# Fitting a minibinder to a SnoaL-like polyketide cyclase

A phenylalanine sits in a loop of our target, offering its aromatic ring at a site that also holds a leucine, several polar side chains and a scattering of aspartates. The target is a SnoaL-like polyketide cyclase from Planctomycetaceae, and we approach it with a helical minibinder of 73 residues.

Here is the target: MGNTQTATSFMQMVTAGNIQQAYDEYVSDNFIHHNIYYPGDREALLTAMIENHEQFPSKILDIKRTISENDLVMVHSLIKLDTEHDGVAAVHIFRFENDQIAELWDMTQAIDLDSPNENGLI

And here is the starting binder: SEEEERIARIRRRLGNGPAAEMVYMGVKGRPKNERSAEAKARFLRDLASIDPDDPNLAAKAREFYRRFVRARR

Folding the sequences together gives this model.
């Protein structure tokens, strides 16, 4: 399984609520992350994702595109908290070591339906 | 309504992140009884009272959400 498929499988699995399994299978023990709302260690983000799924058990993930370069994979997606939510545009950048996720940067921007841009945010 | 318009403006200013998610949860939730309905109505009024340009918007919205959760217990 290549790094791009690992990245998309990880995202699909965490969205489905199988978060511990996704970490066990795809995420390095030495994993670090850059989400500004949580401590940067592996267990902090794992816990945050589990708690987020408890709050929003029916999130919708729509992966629009991926880009890979060397040990980096970027996943560009639309994420909705539920079917009624307008959503956010998200970029997840994964760095791989030994075929496992070793590092994550994530950035999101909320969808604004009042935007004059007919092409939308994503 | 004016309250709904203020809440929409607040939500646009919050954008995304934990505060925005809490506000979304509070606004979309359907009350199960009169106590929960009163708590939600109070939450919505408190939320709408925040100046959208307040530099502490996120912190205030989070605090009002926490009060809402406690009040409906």
């Amino acid at each position: 399984m290549g790094n791009t498929q690992t990245a998309t499988s990880f995202m699909q699995m965490v969205t489905a609520g199988n978060i511990q399994q996704a970490y066990d299978e795809y995420v390095s023990d030495n994993f670090i992350h850059h989400n500004i709302y949580y401590p940067g260690d592996r267990e902090a983000l794992l816990t945050a994702m589990i708690e987020n799924h408890e709050q929003f058990p029916s999130k919708i993930l729509d992966i629009k595109r991926t880009i890979s370069e060397n040990d980096l994979v970027m996943v560009h997606s639309l994420i909705k908290l539920d079917t009624e939510h307008d959503g956010v545009a998200a970029v997840h950048i994964f760095r791989f070591e030994n075929d496992q996720i070793a590092e994550l940067w994530d950035m999101t921007q909320a969808i604004d339906l009042d935007s004059p841009n007919e092409n939308g945010l994503i | 309504s004016e309250e709904e318009e203020r809440i929409a403006r607040i939500r646009r200013r919050l954008g995304n992140g934990p505060a925005a998610e809490m506000v979304y949860m509070g606004v979309k939730g359907r009350p199960k009884n009169e106590r929960s309905a009163e708590a939600k109505a109070r939450f919505l009024r408190d939320l709408a009272s925040i100046d959208p340009d307040d530099p502490n918007l996120a912190a205030k919205a989070r605090e009002f959400y926490r009060r809402f959760v406690r009040a409906r217990r």

The binder's second helix lies against the target's F56, L81 and D82, while its first helix and the following loop reach the target's D114 and T108. Every structure and binding outcome here is a computer prediction, with nothing measured. We compare each variant with the reference, meaning the best design so far, and all substitutions are in the binder.

## The second helix and the loop before it

We begin with M25S and Y65S together. M25, in helix 2, rests against the target's Q55 and F56, while Y65, in helix 4, only grazes Q55. Predicted binding is far weaker, and the binder has no reliable placement. Serine may be too small to cover the phenylalanine ring, though we cannot separate the two substitutions.

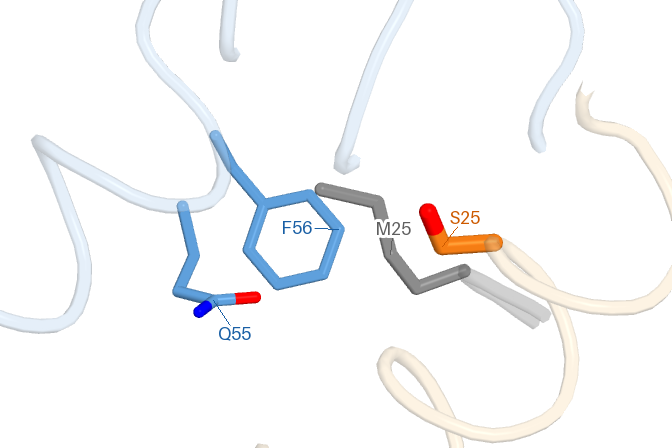
M25S is laid onto the earlier pose beside target Q55 and F56, with the old side chain gray, the new one orange and target residues blue. Only one of the repeated predictions is pictured each time, with dashes for its possible hydrogen bonds; the discussion ignores those that don't recur across predictions.

Next comes N16S. This loop asparagine leans on the target's T108 and hydrogen bonds to both its side chain and its backbone. Predicted binding is stronger, and the variant becomes the reference. Serine keeps only the side-chain hydrogen bond, so perhaps a smaller residue lets the loop sit more comfortably against the target's strand.

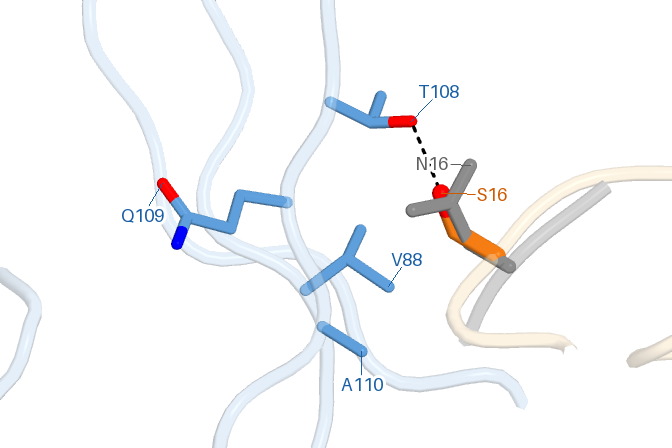
N16S is shown with target V88, T108, Q109 and A110.

Now we combine S16N, at the serine bonded to target T108, with N33D in a loop and R45A in helix 3, neither in steady contact with the target. The predicted effect is negative. Asparagine recovers its old contacts, which again suggests that more contact need not mean a better fit, although the other substitutions may contribute.

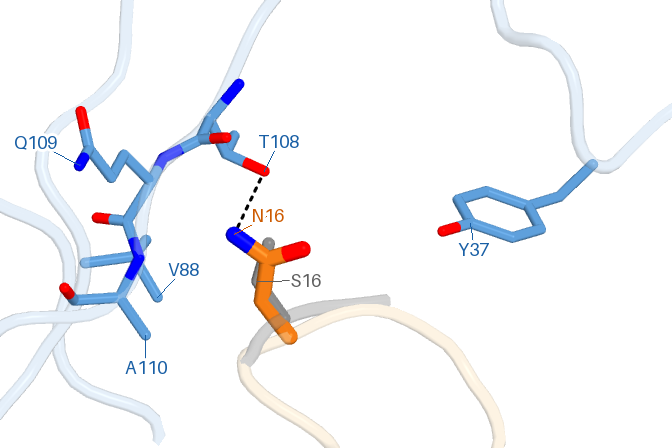
S16N appears among target Y37, V88, T108, Q109 and A110.

E21D and Y24P both fall in helix 2. E21 hydrogen bonds to the target's N52 and lies against F56 and L81. The binder's Y24 nestles against target L81, D82 and H85, hydrogen bonding to D82 and the backbone of H85. The pair is predicted to be severely damaging, and no dependable complex emerges. Aspartate has less reach than glutamate, and proline both removes the ring and tends to disrupt a helix, so either could be responsible.

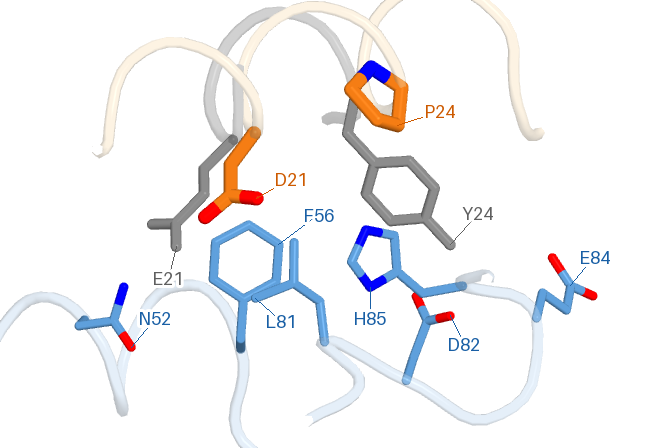
E21D and Y24P are overlaid on the earlier pose with target N52, F56, L81, D82, E84 and H85.

## Around the target's aspartates

In helix 1, R12L replaces an arginine that, in this reference, forms salt bridges with the target's D112 and D114. Predicted binding is much weaker. Leucine makes no lasting contact, presumably because a hydrocarbon side chain has little to offer two carboxylates.

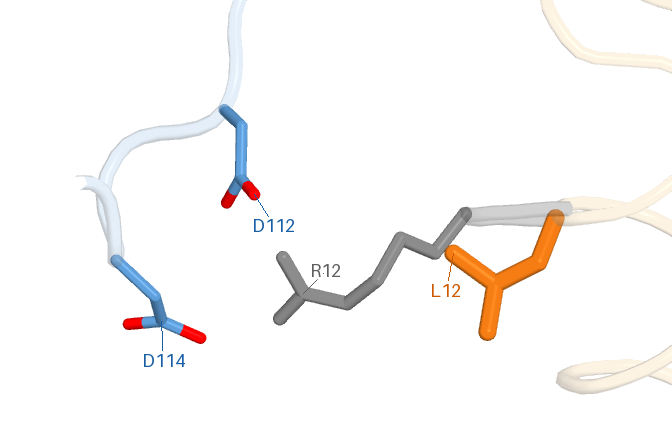
R12L is drawn with target D112 and D114.

Y24V changes only the tyrosine that meets the target's L81, D82 and H85. The predicted effect is strongly negative, and the binder's position becomes uncertain. Valine is short and has no hydroxyl, so the likely cost is both the ring's packing and its hydrogen bonds.

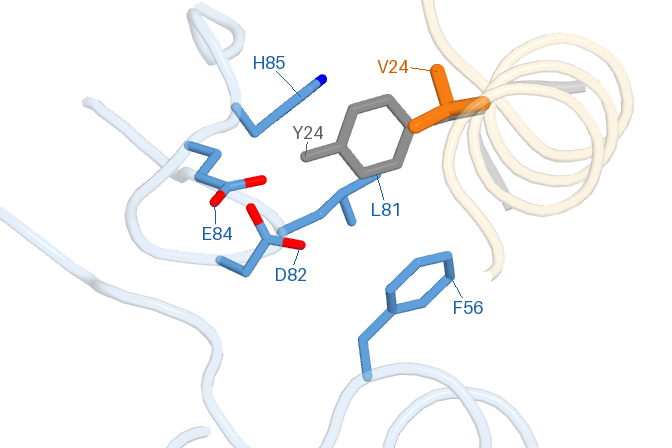
Y24V is set on the earlier pose beside target F56, L81, D82, E84 and H85.

Consider R12N, G17E and E21A together. The arginine pairs with target D112 and D114, the loop glycine brushes target Y37, and the glutamate contacts target N52, F56 and L81. Binding is predicted to be far weaker, with no convincing arrangement of the two proteins. Losing two sets of polar contacts could explain this, as could crowding at the glycine's position.

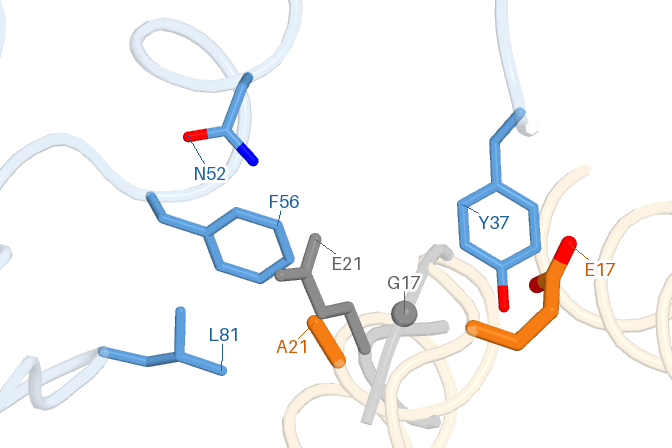
E21A and G17E are shown with target Y37, N52, F56 and L81.

G29H alters a glycine in the loop after helix 2, with no steady target contact. It is predicted to be tolerated, making about no difference, and we keep the existing reference. Histidine finds no regular partner either, which probably explains the indifference.

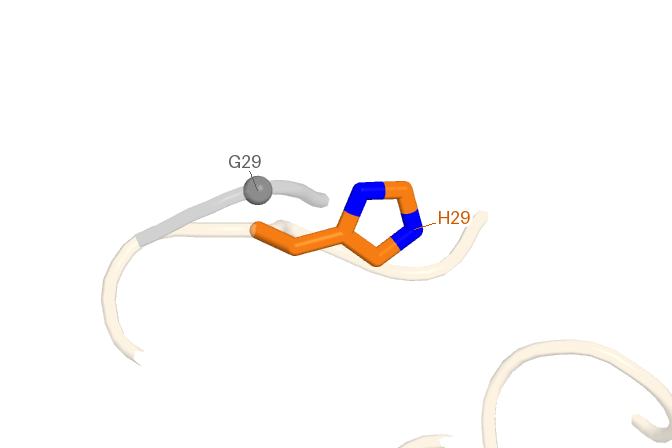
G29H is shown with no target residue near enough to draw.

The next variant carries S16F, Y24R and K28R. The serine bonds to target T108, the tyrosine sits against target L81, D82 and H85, and the lysine, in helix 2, forms a salt bridge with that same D82. The combination is predicted to be highly damaging, leaving no trustworthy pose. Arginine might seem a natural partner for aspartate, but it may not replace the tyrosine's fit, and phenylalanine may crowd the loop.

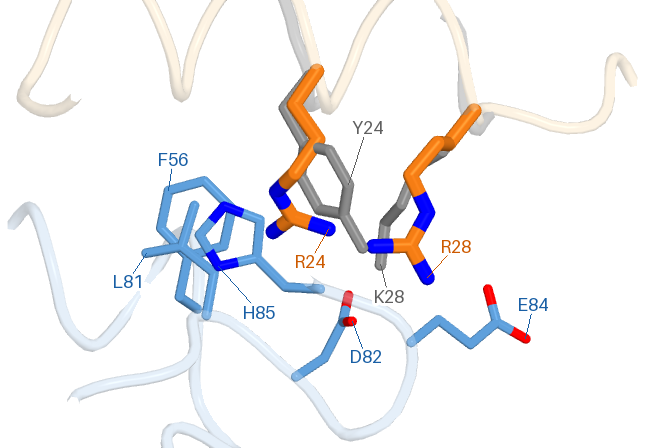
Y24R and K28R are placed on the earlier pose with target F56, L81, D82, E84 and H85.

## The target's Q55, F56 and Y37

M22E and M25E exchange two methionines in helix 2. M22 has no steady contact, and M25 lies against the target's F56. The pair is predicted to be advantageous, and both glutamates enter the reference. E22 just reaches target Q55, E25 still rests on target F56, and the binder's Y65 gains a hydrogen bond to Q55. Glutamate's methylene groups may preserve the packing while the new bond adds support, but neither substitution can take the credit alone.

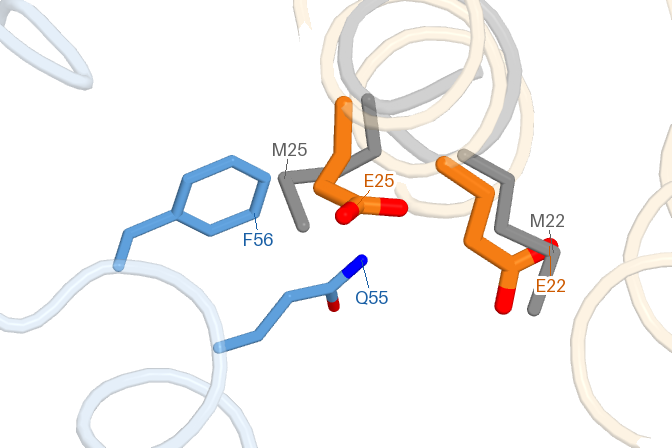
M25E and M22E appear beside target Q55 and F56.

From there we try S16N, E25H and Y65F, at residues whose target partners are T108, F56 and Q55 respectively. Predicted binding is much weaker. Asparagine regains its broader contact with T108, histidine lies against Q55 and F56, and phenylalanine scarcely reaches Q55. Losing the tyrosine's hydrogen bond plausibly adds to the cost of restoring asparagine.

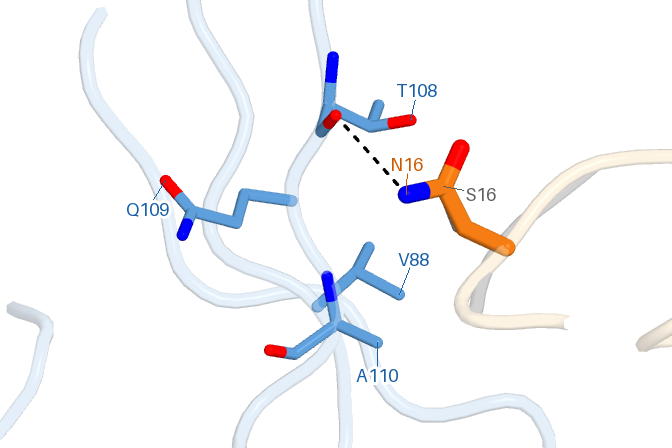
S16N is drawn with target V88, T108, Q109 and A110.

Another variant joins S16N to P18I and E25Y. The serine and glutamate meet target T108 and F56, while P18, at the start of helix 2, rests on target Y37. The predicted effect is strongly negative, and there is no reliable complex to inspect. Proline often suits both the start of a helix and an aromatic neighbor, so its loss is one candidate cause among the three.

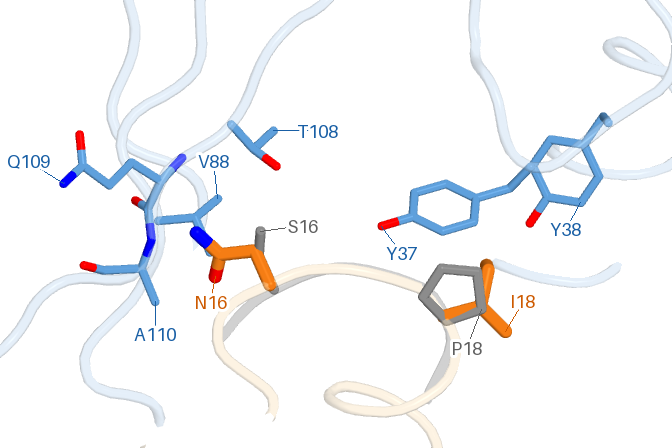
S16N and P18I are overlaid on the earlier pose with target Y37, Y38, V88, T108, Q109 and A110.

G17P and A58F change the loop glycine that skims target Y37 and a helix 4 alanine without steady target contact. Together they are predicted to be very damaging, and the binder finds no settled placement. The contacts do not explain this, though a constrained loop or a disturbed fold might.

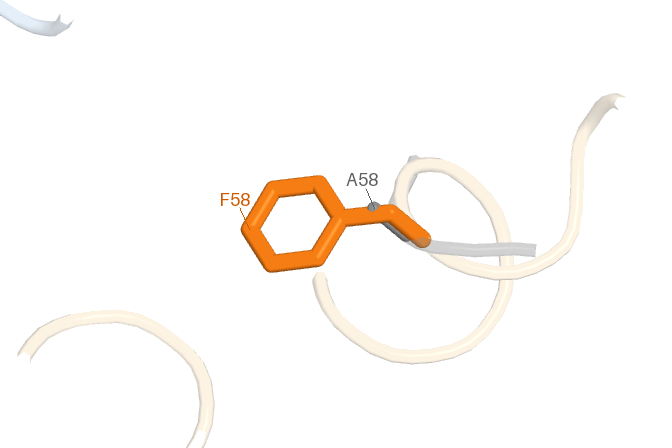
A58F is laid onto the earlier pose, with no target residue close enough to draw.

Now take G15A with Y24R. This loop glycine lightly touches target A110, and the tyrosine engages target L81, D82 and H85. Binding is predicted to be far weaker, with no dependable pose. Given the valine variant, losing the tyrosine is the likelier cause, though G15A is never tested alone.

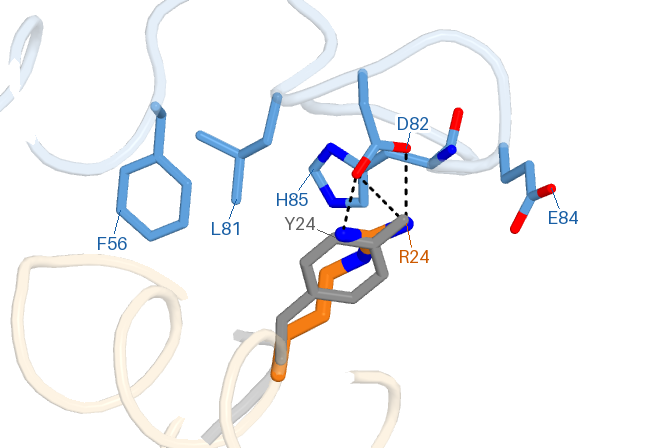
Y24R is shown among target F56, L81, D82, E84 and H85.

## The target's N52 and D112

E21M and E25R replace two glutamates that lie against the target's F56, with the first also touching L81 and bonding to N52. The predicted effect is negative. Methionine keeps the packing and arginine rests on target Q55 and F56, but the bond to N52 disappears, as does the one from binder Y65 to Q55. Packing alone apparently does not make up for these polar contacts.

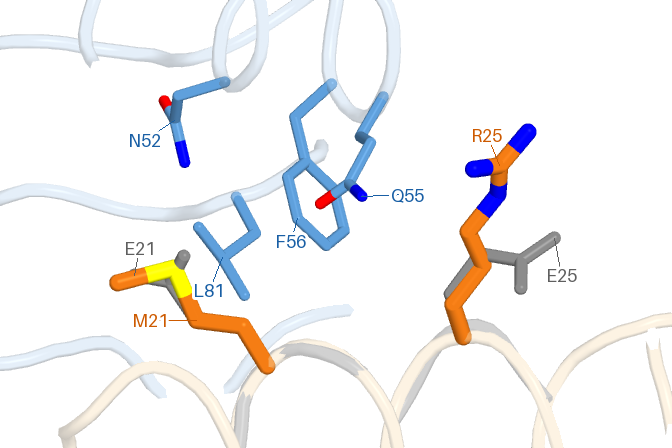
E21M and E25R are drawn with target N52, Q55, F56 and L81.

We turn to R12K, G29S and E38A. In the current reference R12 only grazes target D114, and neither the loop's G29 nor helix 3's E38 has a steady target partner. Predicted binding is stronger, and all three are carried forward. K12 forms a salt bridge with target D112, while the serine and alanine remain without steady contact. That bridge is the most direct explanation, although no variant isolates it.

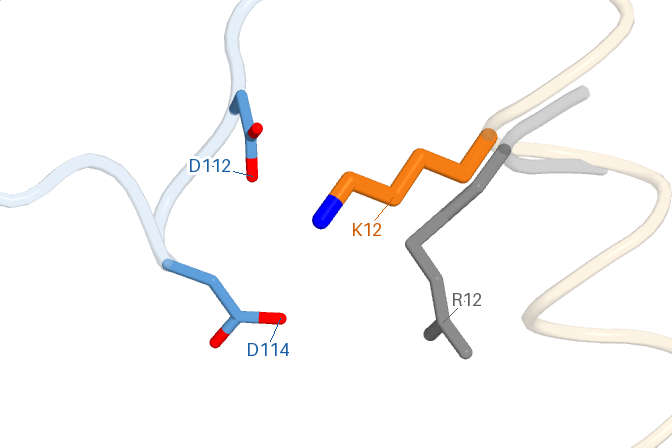
R12K appears with target D112 and D114.

E21R and E25I return us to helix 2, where the first glutamate contacts target N52, F56 and L81, and the second now lies against target Q55 and F56. The pair is predicted to be severely damaging, and no credible complex forms. Arginine's length and reversed charge, or isoleucine's branching, may fit this surface poorly.

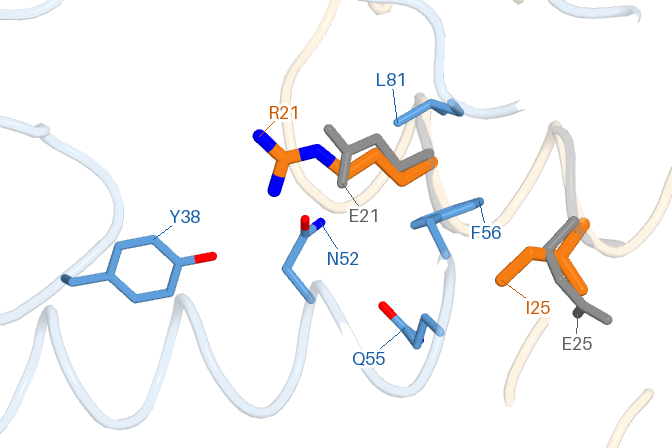
E21R and E25I are shown with target Y38, N52, Q55, F56 and L81.

## The whole interface

The best design overall carries R12K, N16S, M22E, M25E, G29S and E38A. Its predicted binding is far stronger than that of the starting binder, and its interface is modelled with confidence.

Its sequence is: SEEEERIARIRKRLGSGPAAEEVYEGVKSRPKNERSAAAKARFLRDLASIDPDDPNLAAKAREFYRRFVRARR

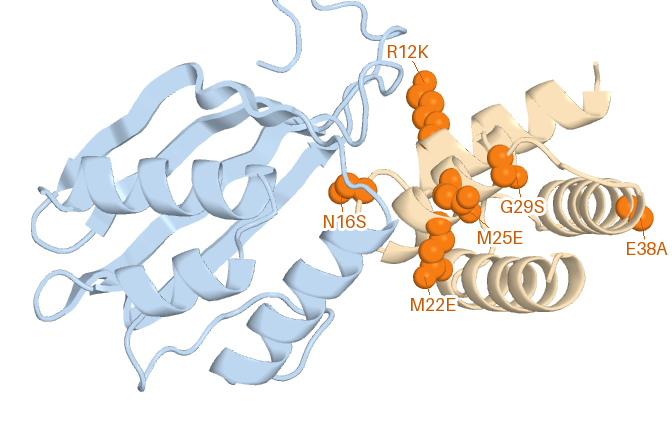
The final complex has the target in pale blue and the binder in pale orange, with side chains that differ from the start as orange spheres.

So what does this target want? The predictions favor a helix presenting tyrosine at binder position 24 to target L81, D82 and H85, with the binder's K28 also pairing with D82. They favor glutamates at binder positions 21 and 25, long enough to lie against target F56, with the first bonding to N52. Binder Y65 supplies a hydroxyl for target Q55, a bond that appears alongside E22 and E25.

Elsewhere, the favored binder has a positive side chain at position 12 for target D112 or D114, a small serine at 16 for target T108, and a retained proline at 18 against target Y37. The predictions argue against replacing binder Y24, putting leucine at 12 or restoring asparagine at 16. More tentatively, since these substitutions come only in combinations, they discourage replacing the binder's E21, Y65 or the glycines at 15 and 17.